# Designing a minibinder for a DUF721 protein

The target is a DUF721 domain-containing protein from Coxiellaceae. Its site is a largely helical surface where hydrophobic side chains lie among charged ones.

Target sequence: MQTHDPKSIKQCFQSRSLRLIVQQVRKILAIEKCLNQILPTEIISHYRIVNISQKTLILQLENSALATRVYYLIPHLLEQFTKQKLIGIQKVQCKVCPDFHRVKI

The starting binder, 81 residues in three helices: SNEGDRIRFIELLAILLAKFIKKELEEQGESLSDFDSPELKEFIRQIVRALIKDNNFHRFIKNEDRFIEKLIGYMREELSQ

Computed backbone of the complex, before any changes:
Amino acid sequence: MQTHDPKSIKQCFQSRSLRLIVQQVRKILAIEKCLNQILPTEIISHYRIVNISQKTLILQLENSALATRVYYLIPHLLEQFTKQKLIGIQKVQCKVCPDFHRVKI
Amino acid sequence: SNEGDRIRFIELLAILLAKFIKKELEEQGESLSDFDSPELKEFIRQIVRALIKDNNFHRFIKNEDRFIEKLIGYMREELSQ
Repeated sequence: MQTHDPKSIKQCFQSRSLRLIVQQVRKILAIEKCLNQILPTEIISHYRIVNISQKTLILQLENSALATRVYYLIPHLLEQFTKQKLIGIQKVQCKVCPDFHRVKI
Repeated sequence: SNEGDRIRFIELLAILLAKFIKKELEEQGESLSDFDSPELKEFIRQIVRALIKDNNFHRFIKNEDRFIEKLIGYMREELSQ
């Protein structure tokens, strides 16, 4: 750890990195819009997208009952993603986090 | 709603930017203890100005100064945890 504040923040940020971050935000927004059209209303406020990595969408659910309900919807979700041309998603994983107020993407 | 979409866009951008900055500084053996750095604020302003010029994202930004203010606020909340 350096003893002074170097200008390393500027060194970390290339215009390419910014573009990738913004494209990831847009991708997440599109997937949320699709999920909110598909998922039952009572689930919409109780899930969060954790990450999209290696074409896997990782969802966080508030409890195991909700995760189980979404788990059985995964084939339908994937069908709808293909139908809407959201080509970056091939798998969906559900994780349970009882206190997701502290965990956001 | 269009207002809800803008708020969500700002929130997601702040979360991803905060995680990116934290990870990049940690990989260099540094830590970011607060977001009052003038260099960081200017970098965020440059990001917002680039977004305003992009046809795909300009609809999310109606007021540059207010957007920057909200974005910094969300980033502070994310990093304070």

All structures and changes in binding here are computed, not measured. Each round makes substitutions in the incumbent, the best design so far, and only improvements are carried forward.

## Round 1

Q: Does Gln46→Phe, in binder helix 2, improve affinity?

A: Yes, predicted affinity improves greatly, making this the incumbent. Gln46 has no lasting contact, whereas phenylalanine rests against target Lys10 and Phe13. Binder Phe35 also meets target Ile9. The ring probably helps by burying nonpolar surface.

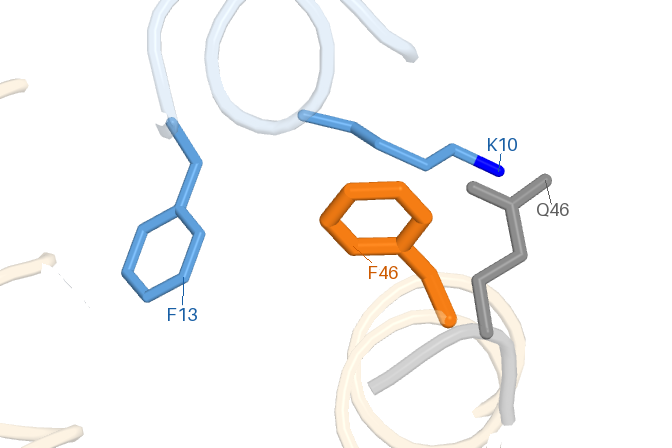
Gln46→Phe, with the old binder overlaid on the new pose, shows the old side chain in gray, the new in orange, and target Lys10 and Phe13 in blue. The close-ups each come from a single predicted structure, whose polar contacts are dashed; a bond that most other predictions lack is treated as absent in the text.

## Round 2

Q: Do Leu12→Phe and Tyr74→Phe give the target a stronger partner?

A: No, a far weaker one is predicted, with no reliable bound arrangement. Leu12, in helix 1, lies against target Val25, Ile28 and Leu29, while Tyr74, in helix 3, lacks steady contact. Crowding at position 12 is plausible, but neither substitution is isolated.

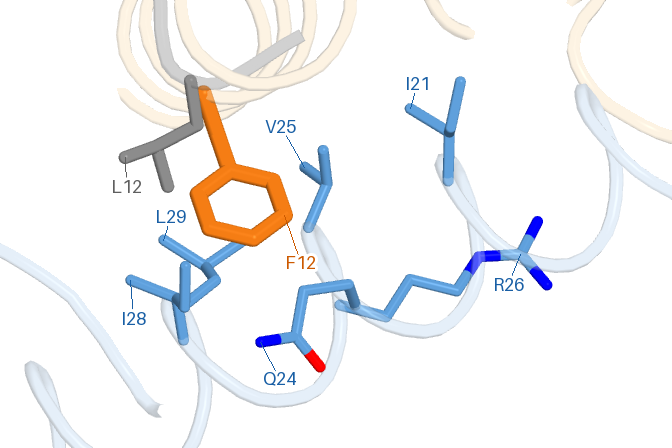
Leu12→Phe is overlaid on the earlier pose beside target Val25, Ile28 and Leu29.

## Round 3

Q: If the incumbent acquires Leu17→Phe and Ala50→Ser, which way does binding move?

A: Sharply downward, in the prediction, and the binder cannot be placed with confidence. Leu17, in helix 1, contacts target Phe13 and Ile21; Ala50, in helix 2, grazes target Leu18. Added bulk or added polarity could disturb this hydrophobic seam.

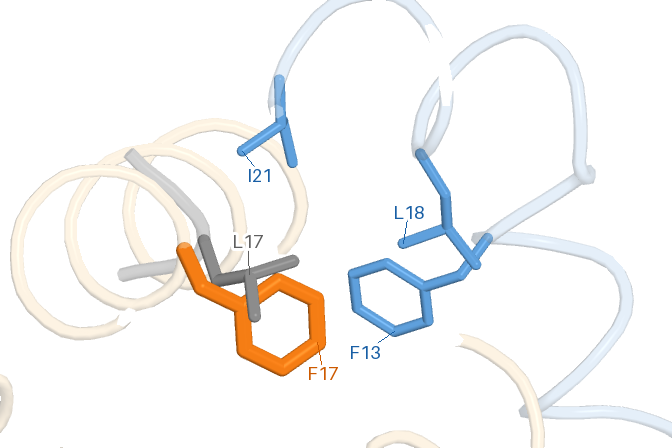
Leu17→Phe appears with target Phe13, Leu18 and Ile21.

## Round 4

Q: Do Phe9→Tyr and Glu77→Asp improve affinity?

A: No, computed affinity drops steeply. In helix 1, position 9 keeps target Val25 but trades Val22 for Leu29. Position 77, in helix 3, has no stable contact either way. The binder shifts, gaining some contacts but separating its Phe43 and Ile47 from target Phe13 and Leu18. A hydroxyl may suit the nonpolar patch poorly, though either substitution could contribute.

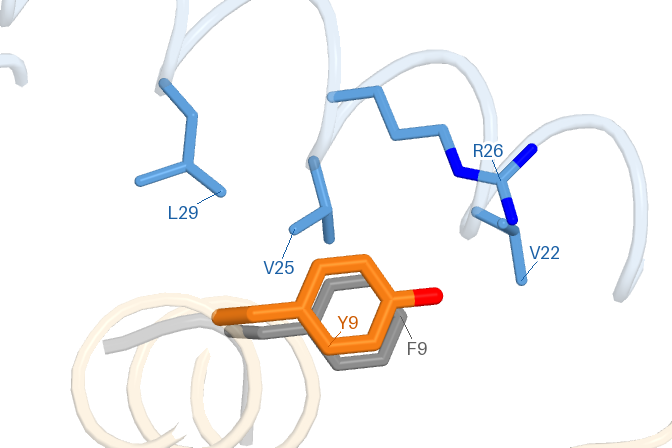
Phe9→Tyr appears with target Val22, Val25 and Leu29.

## Round 5

Q: Does Leu16→Pro give the target a stronger partner?

A: No, a much weaker one is expected, and no trustworthy pose emerges. Leu16 sits against target Ile21, Gln24 and Val25. Proline lacks the backbone hydrogen that a helix needs, so it probably distorts helix 1.

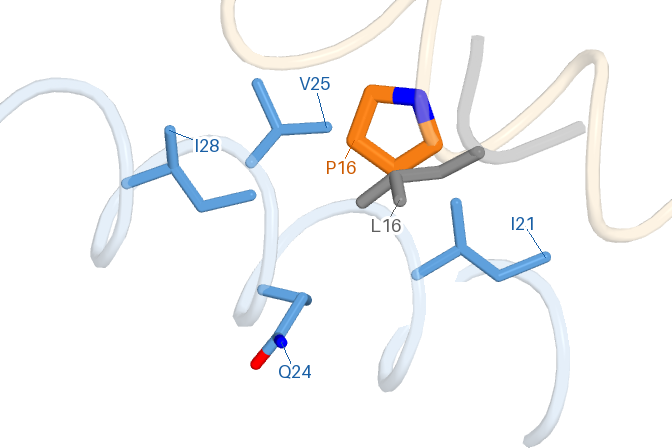
Leu16→Pro is overlaid on the earlier pose beside target Ile21, Gln24 and Val25.

## Round 6

Q: With Phe43→Ala in helix 2, where does binding go?

A: Downward, as modelled. The ring touches target Ile9, Lys10 and Phe13, and alanine holds none of them, presumably for lack of reach. Binder Phe35 and Phe57 also lose target Ile9 and Arg26, respectively.

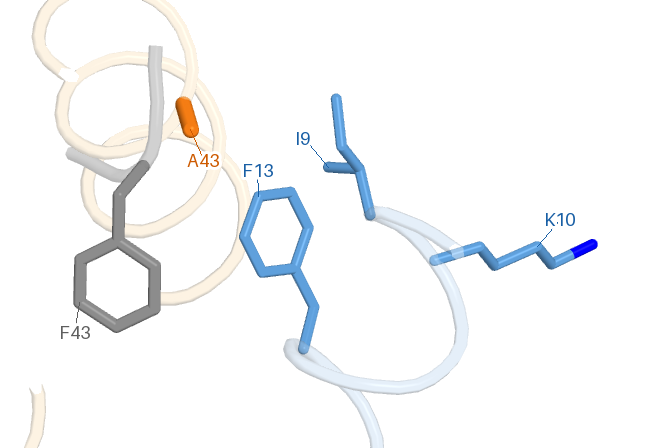
Phe43→Ala appears with target Ile9, Lys10 and Phe13.

## Round 7

Q: Do Asp54→Glu and Glu78→Leu improve affinity?

A: Yes, predicted affinity improves, and both are kept. In helix 2, the longer Glu54 retains the salt bridge to target Arg19 and adds packing against it and Ser15. In helix 3, previously unengaged position 78 meets target Ile105. The pose shifts, and binder Glu77 hydrogen-bonds to the backbone of target Lys104, while some hydrophobic contacts lapse. Longer reach, new nonpolar packing or both may account for the gain.

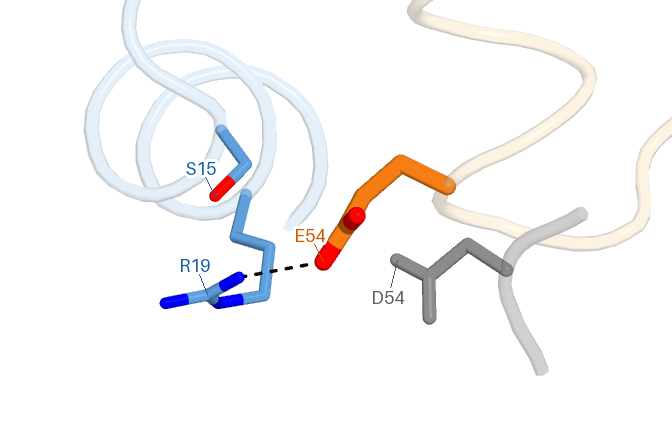
Asp54→Glu appears with target Ser15 and Arg19.

## Round 8

Q: Do Phe20→Met and Phe57→Ile make a stronger partner?

A: No, a weaker one is predicted. Phe20, in helix 1, spans target Phe13, Ser17 and Ile21; methionine keeps only Ile21. In a binder loop, Phe57 leans on target Val22, whereas isoleucine merely brushes Val22 and Arg26. Losing either broad ring could explain the decline.

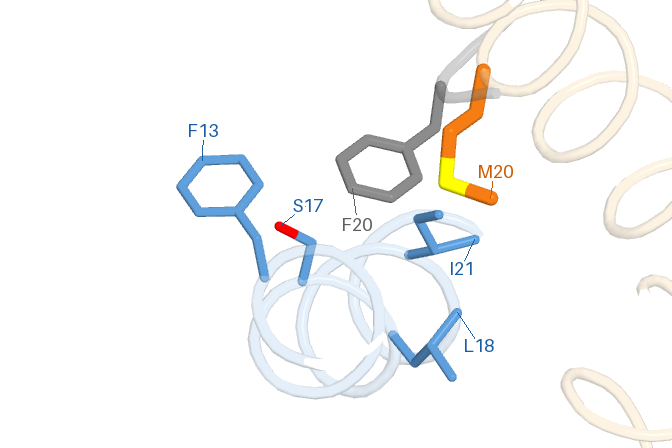
Phe20→Met appears with target Phe13, Ser17 and Ile21.

## Round 9

Q: If the incumbent takes Gln28→Arg and Arg76→Lys, which way does binding move?

A: Far downward, by computation. Gln28, in helix 1, skims target Ile9 and Cys12; arginine hydrogen-bonds to the backbone of target Ser8. Position 76, in helix 3, stays unengaged. Binder Ile15, Glu77 and Gln81 lose contacts with the target's tail at Val103 and Ile105. The contacts do not show which substitution is responsible.

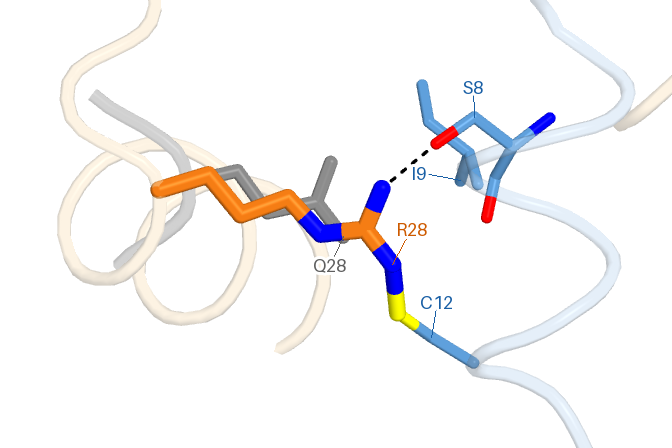
Gln28→Arg appears with target Ser8, Ile9 and Cys12.

## Round 10

Q: Do Leu51→Phe and Glu77→Asp improve affinity?

A: No, modelled affinity drops. Position 51, in helix 2, keeps target Leu18 and adds Phe13, but binder Glu24 and Phe43 lose that same ring. Glu77 hydrogen-bonds to the backbone of target Lys104 and Ile105, while the shorter aspartate scarcely reaches Lys104. Either change may be costly.

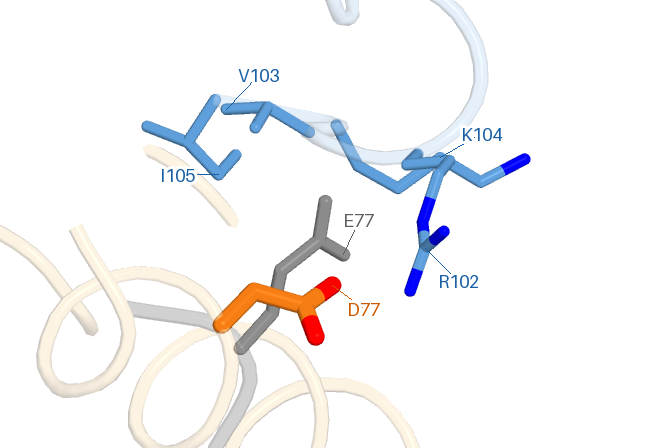
Glu77→Asp appears with target Lys104 and Ile105.

## Round 11

Q: Does Ile15→Leu, in helix 1, make a stronger partner?

A: No, the prediction is a weaker one. Both isomers touch target Ile105, but binder Glu77 loses its hydrogen bonds to the target's tail. The different branching may nudge that tail out of position.

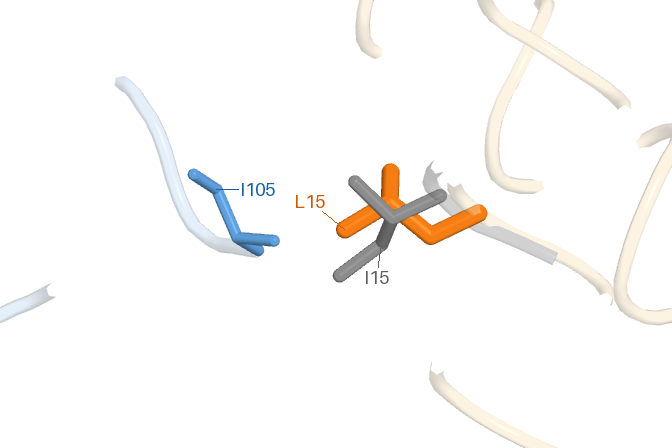
Ile15→Leu appears with target Ile105.

## Round 12

Q: Where does Leu12→Tyr take binding?

A: Steeply downward, as predicted. Tyrosine keeps leucine's target partners, Ile28 and Leu29, and adds contacts that include hydrogen bonds to target Glu32 and the Ile49 backbone. However, the binder shifts, and its Asp5 loses a salt bridge to target Lys33. Accommodating the ring seems to cost more than it brings.

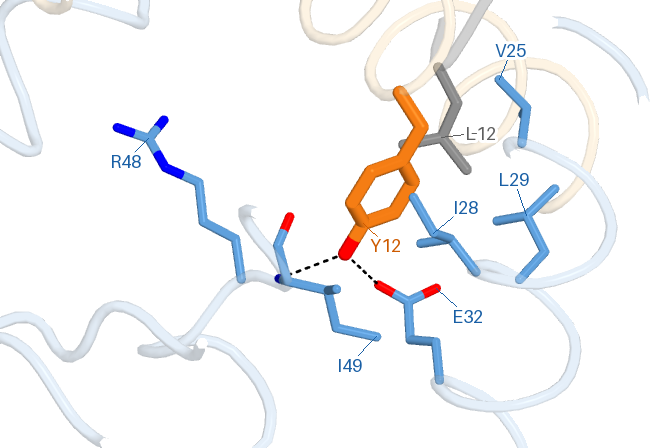
Leu12→Tyr appears with target Ile28, Leu29, Glu32 and Ile49.

## Round 13

Q: Do Leu12→Trp and Phe46→Asp improve affinity?

A: No, predicted affinity falls greatly. Tryptophan additionally reaches target Arg48 and Ile49, while position 46 loses target Lys10 despite aspartate's complementary charge. The pose moves, parting binder Phe20 from target Phe13. Excess bulk and lost ring packing are both plausible causes.

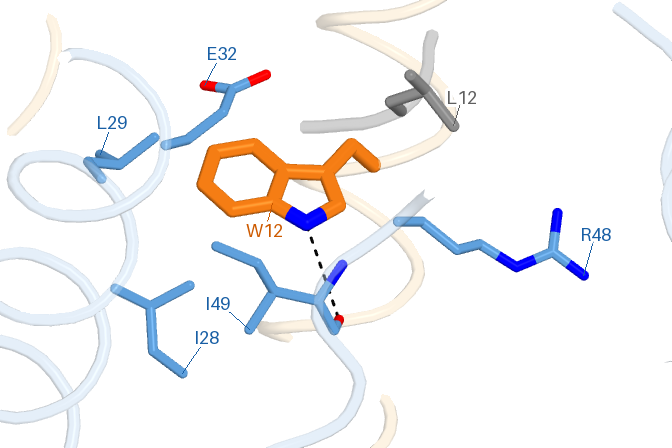
Leu12→Trp, with the old binder overlaid on the new pose, appears beside target Ile28, Leu29, Arg48 and Ile49.

## Round 14

Q: Does Leu12→Val give the target a stronger partner?

A: No, a far weaker one is computed. Valine touches target Val25 and Ile28 but loses Leu29, and binder Ile15, Tyr74 and Glu77 lose tail contacts. Since larger side chains also fare badly, leucine's particular length and shape appear to matter.

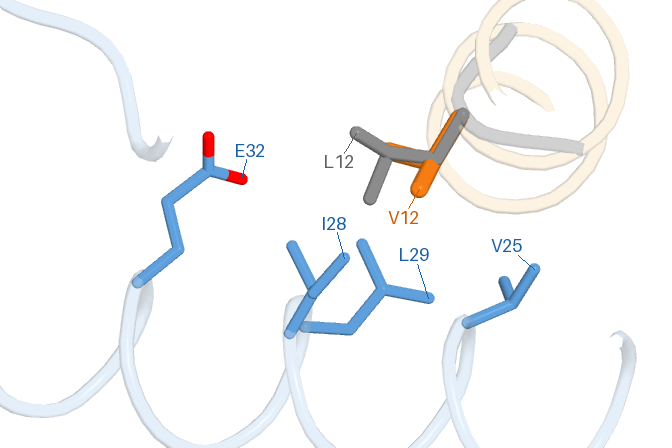
Leu12→Val appears with target Val25, Ile28 and Leu29.

## Round 15

Q: If the incumbent acquires Leu51→Phe alone, which way does binding move?

A: Downward, in the model, so this substitution is unfavorable even without Glu77→Asp. The ring keeps target Leu18 and adds Val22, but binder Glu24 loses target Phe13, as in round 10. The extra bulk may unsettle nearby packing.

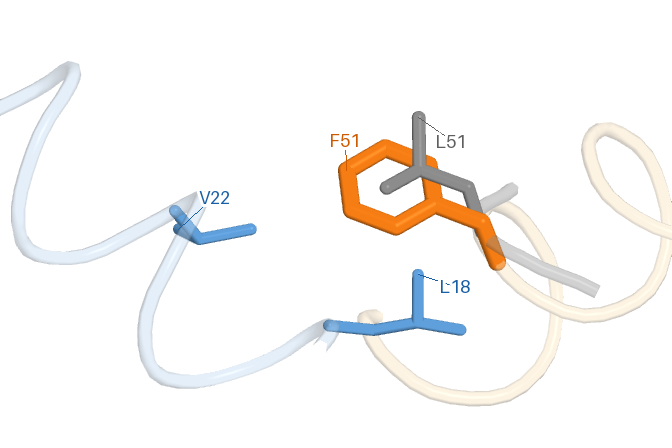
Leu51→Phe appears with target Leu18 and Val22.

## Round 16

Q: Do Leu16→Arg and Gln28→Arg improve affinity?

A: Yes, predicted affinity improves, and both are kept. Arg16 gives up target Gln24 but retains Val25 and Ile28, adding hydrogen bonds to target Asn51 and the Val50 backbone. Its nonpolar stem and polar tip seem suited to this boundary. Arg28 settles against target Cys12, which glutamine only skims. Gln28→Arg also occurs in the losing pair of round 9, so its effect is unclear, and neither substitution earns sole credit.

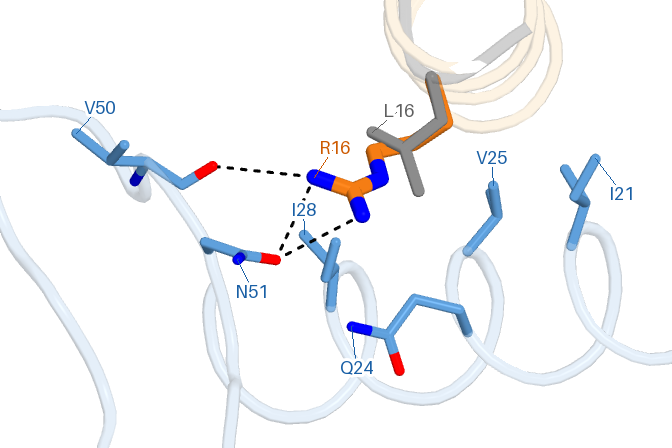
Leu16→Arg appears with target Val25, Ile28, Val50 and Asn51.

## The best design

The last incumbent carries Leu16→Arg, Gln28→Arg, Gln46→Phe, Asp54→Glu and Glu78→Leu, and is predicted to bind far better than the starting design.

Final sequence: SNEGDRIRFIELLAIRLAKFIKKELEERGESLSDFDSPELKEFIRFIVRALIKENNFHRFIKNEDRFIEKLIGYMRELLSQ

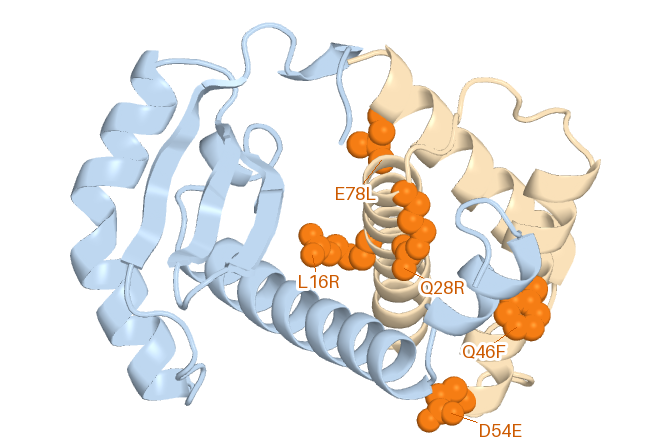
The final complex shows the target in pale blue and the binder in pale orange, with substituted side chains as orange spheres.

## What this target wants

The predictions favor a closely fitted hydrophobic face. Binder Phe43 and Phe46 supply rings for the patch around target Ile9, Lys10 and Phe13, and each is supported by a single substitution. So are binder Leu12 against target Ile28 and Leu29, Leu51 against target Leu18, and Ile15 against target Ile105. Keeping binder Phe9, Phe20 and Phe57 looks prudent, on paired evidence only.

At the edges, paired results favor long side chains: binder Glu54 for target Arg19, Arg16 for target Val50 and Asn51, and Glu77 and Leu78 for the backbone and nonpolar surface of the target's tail.

The predictions disfavor proline within helix 1, resizing Leu12, enlarging Leu51 and stripping away interface rings. New hydrogen bonds do not ensure a predicted gain, especially when established contacts are lost.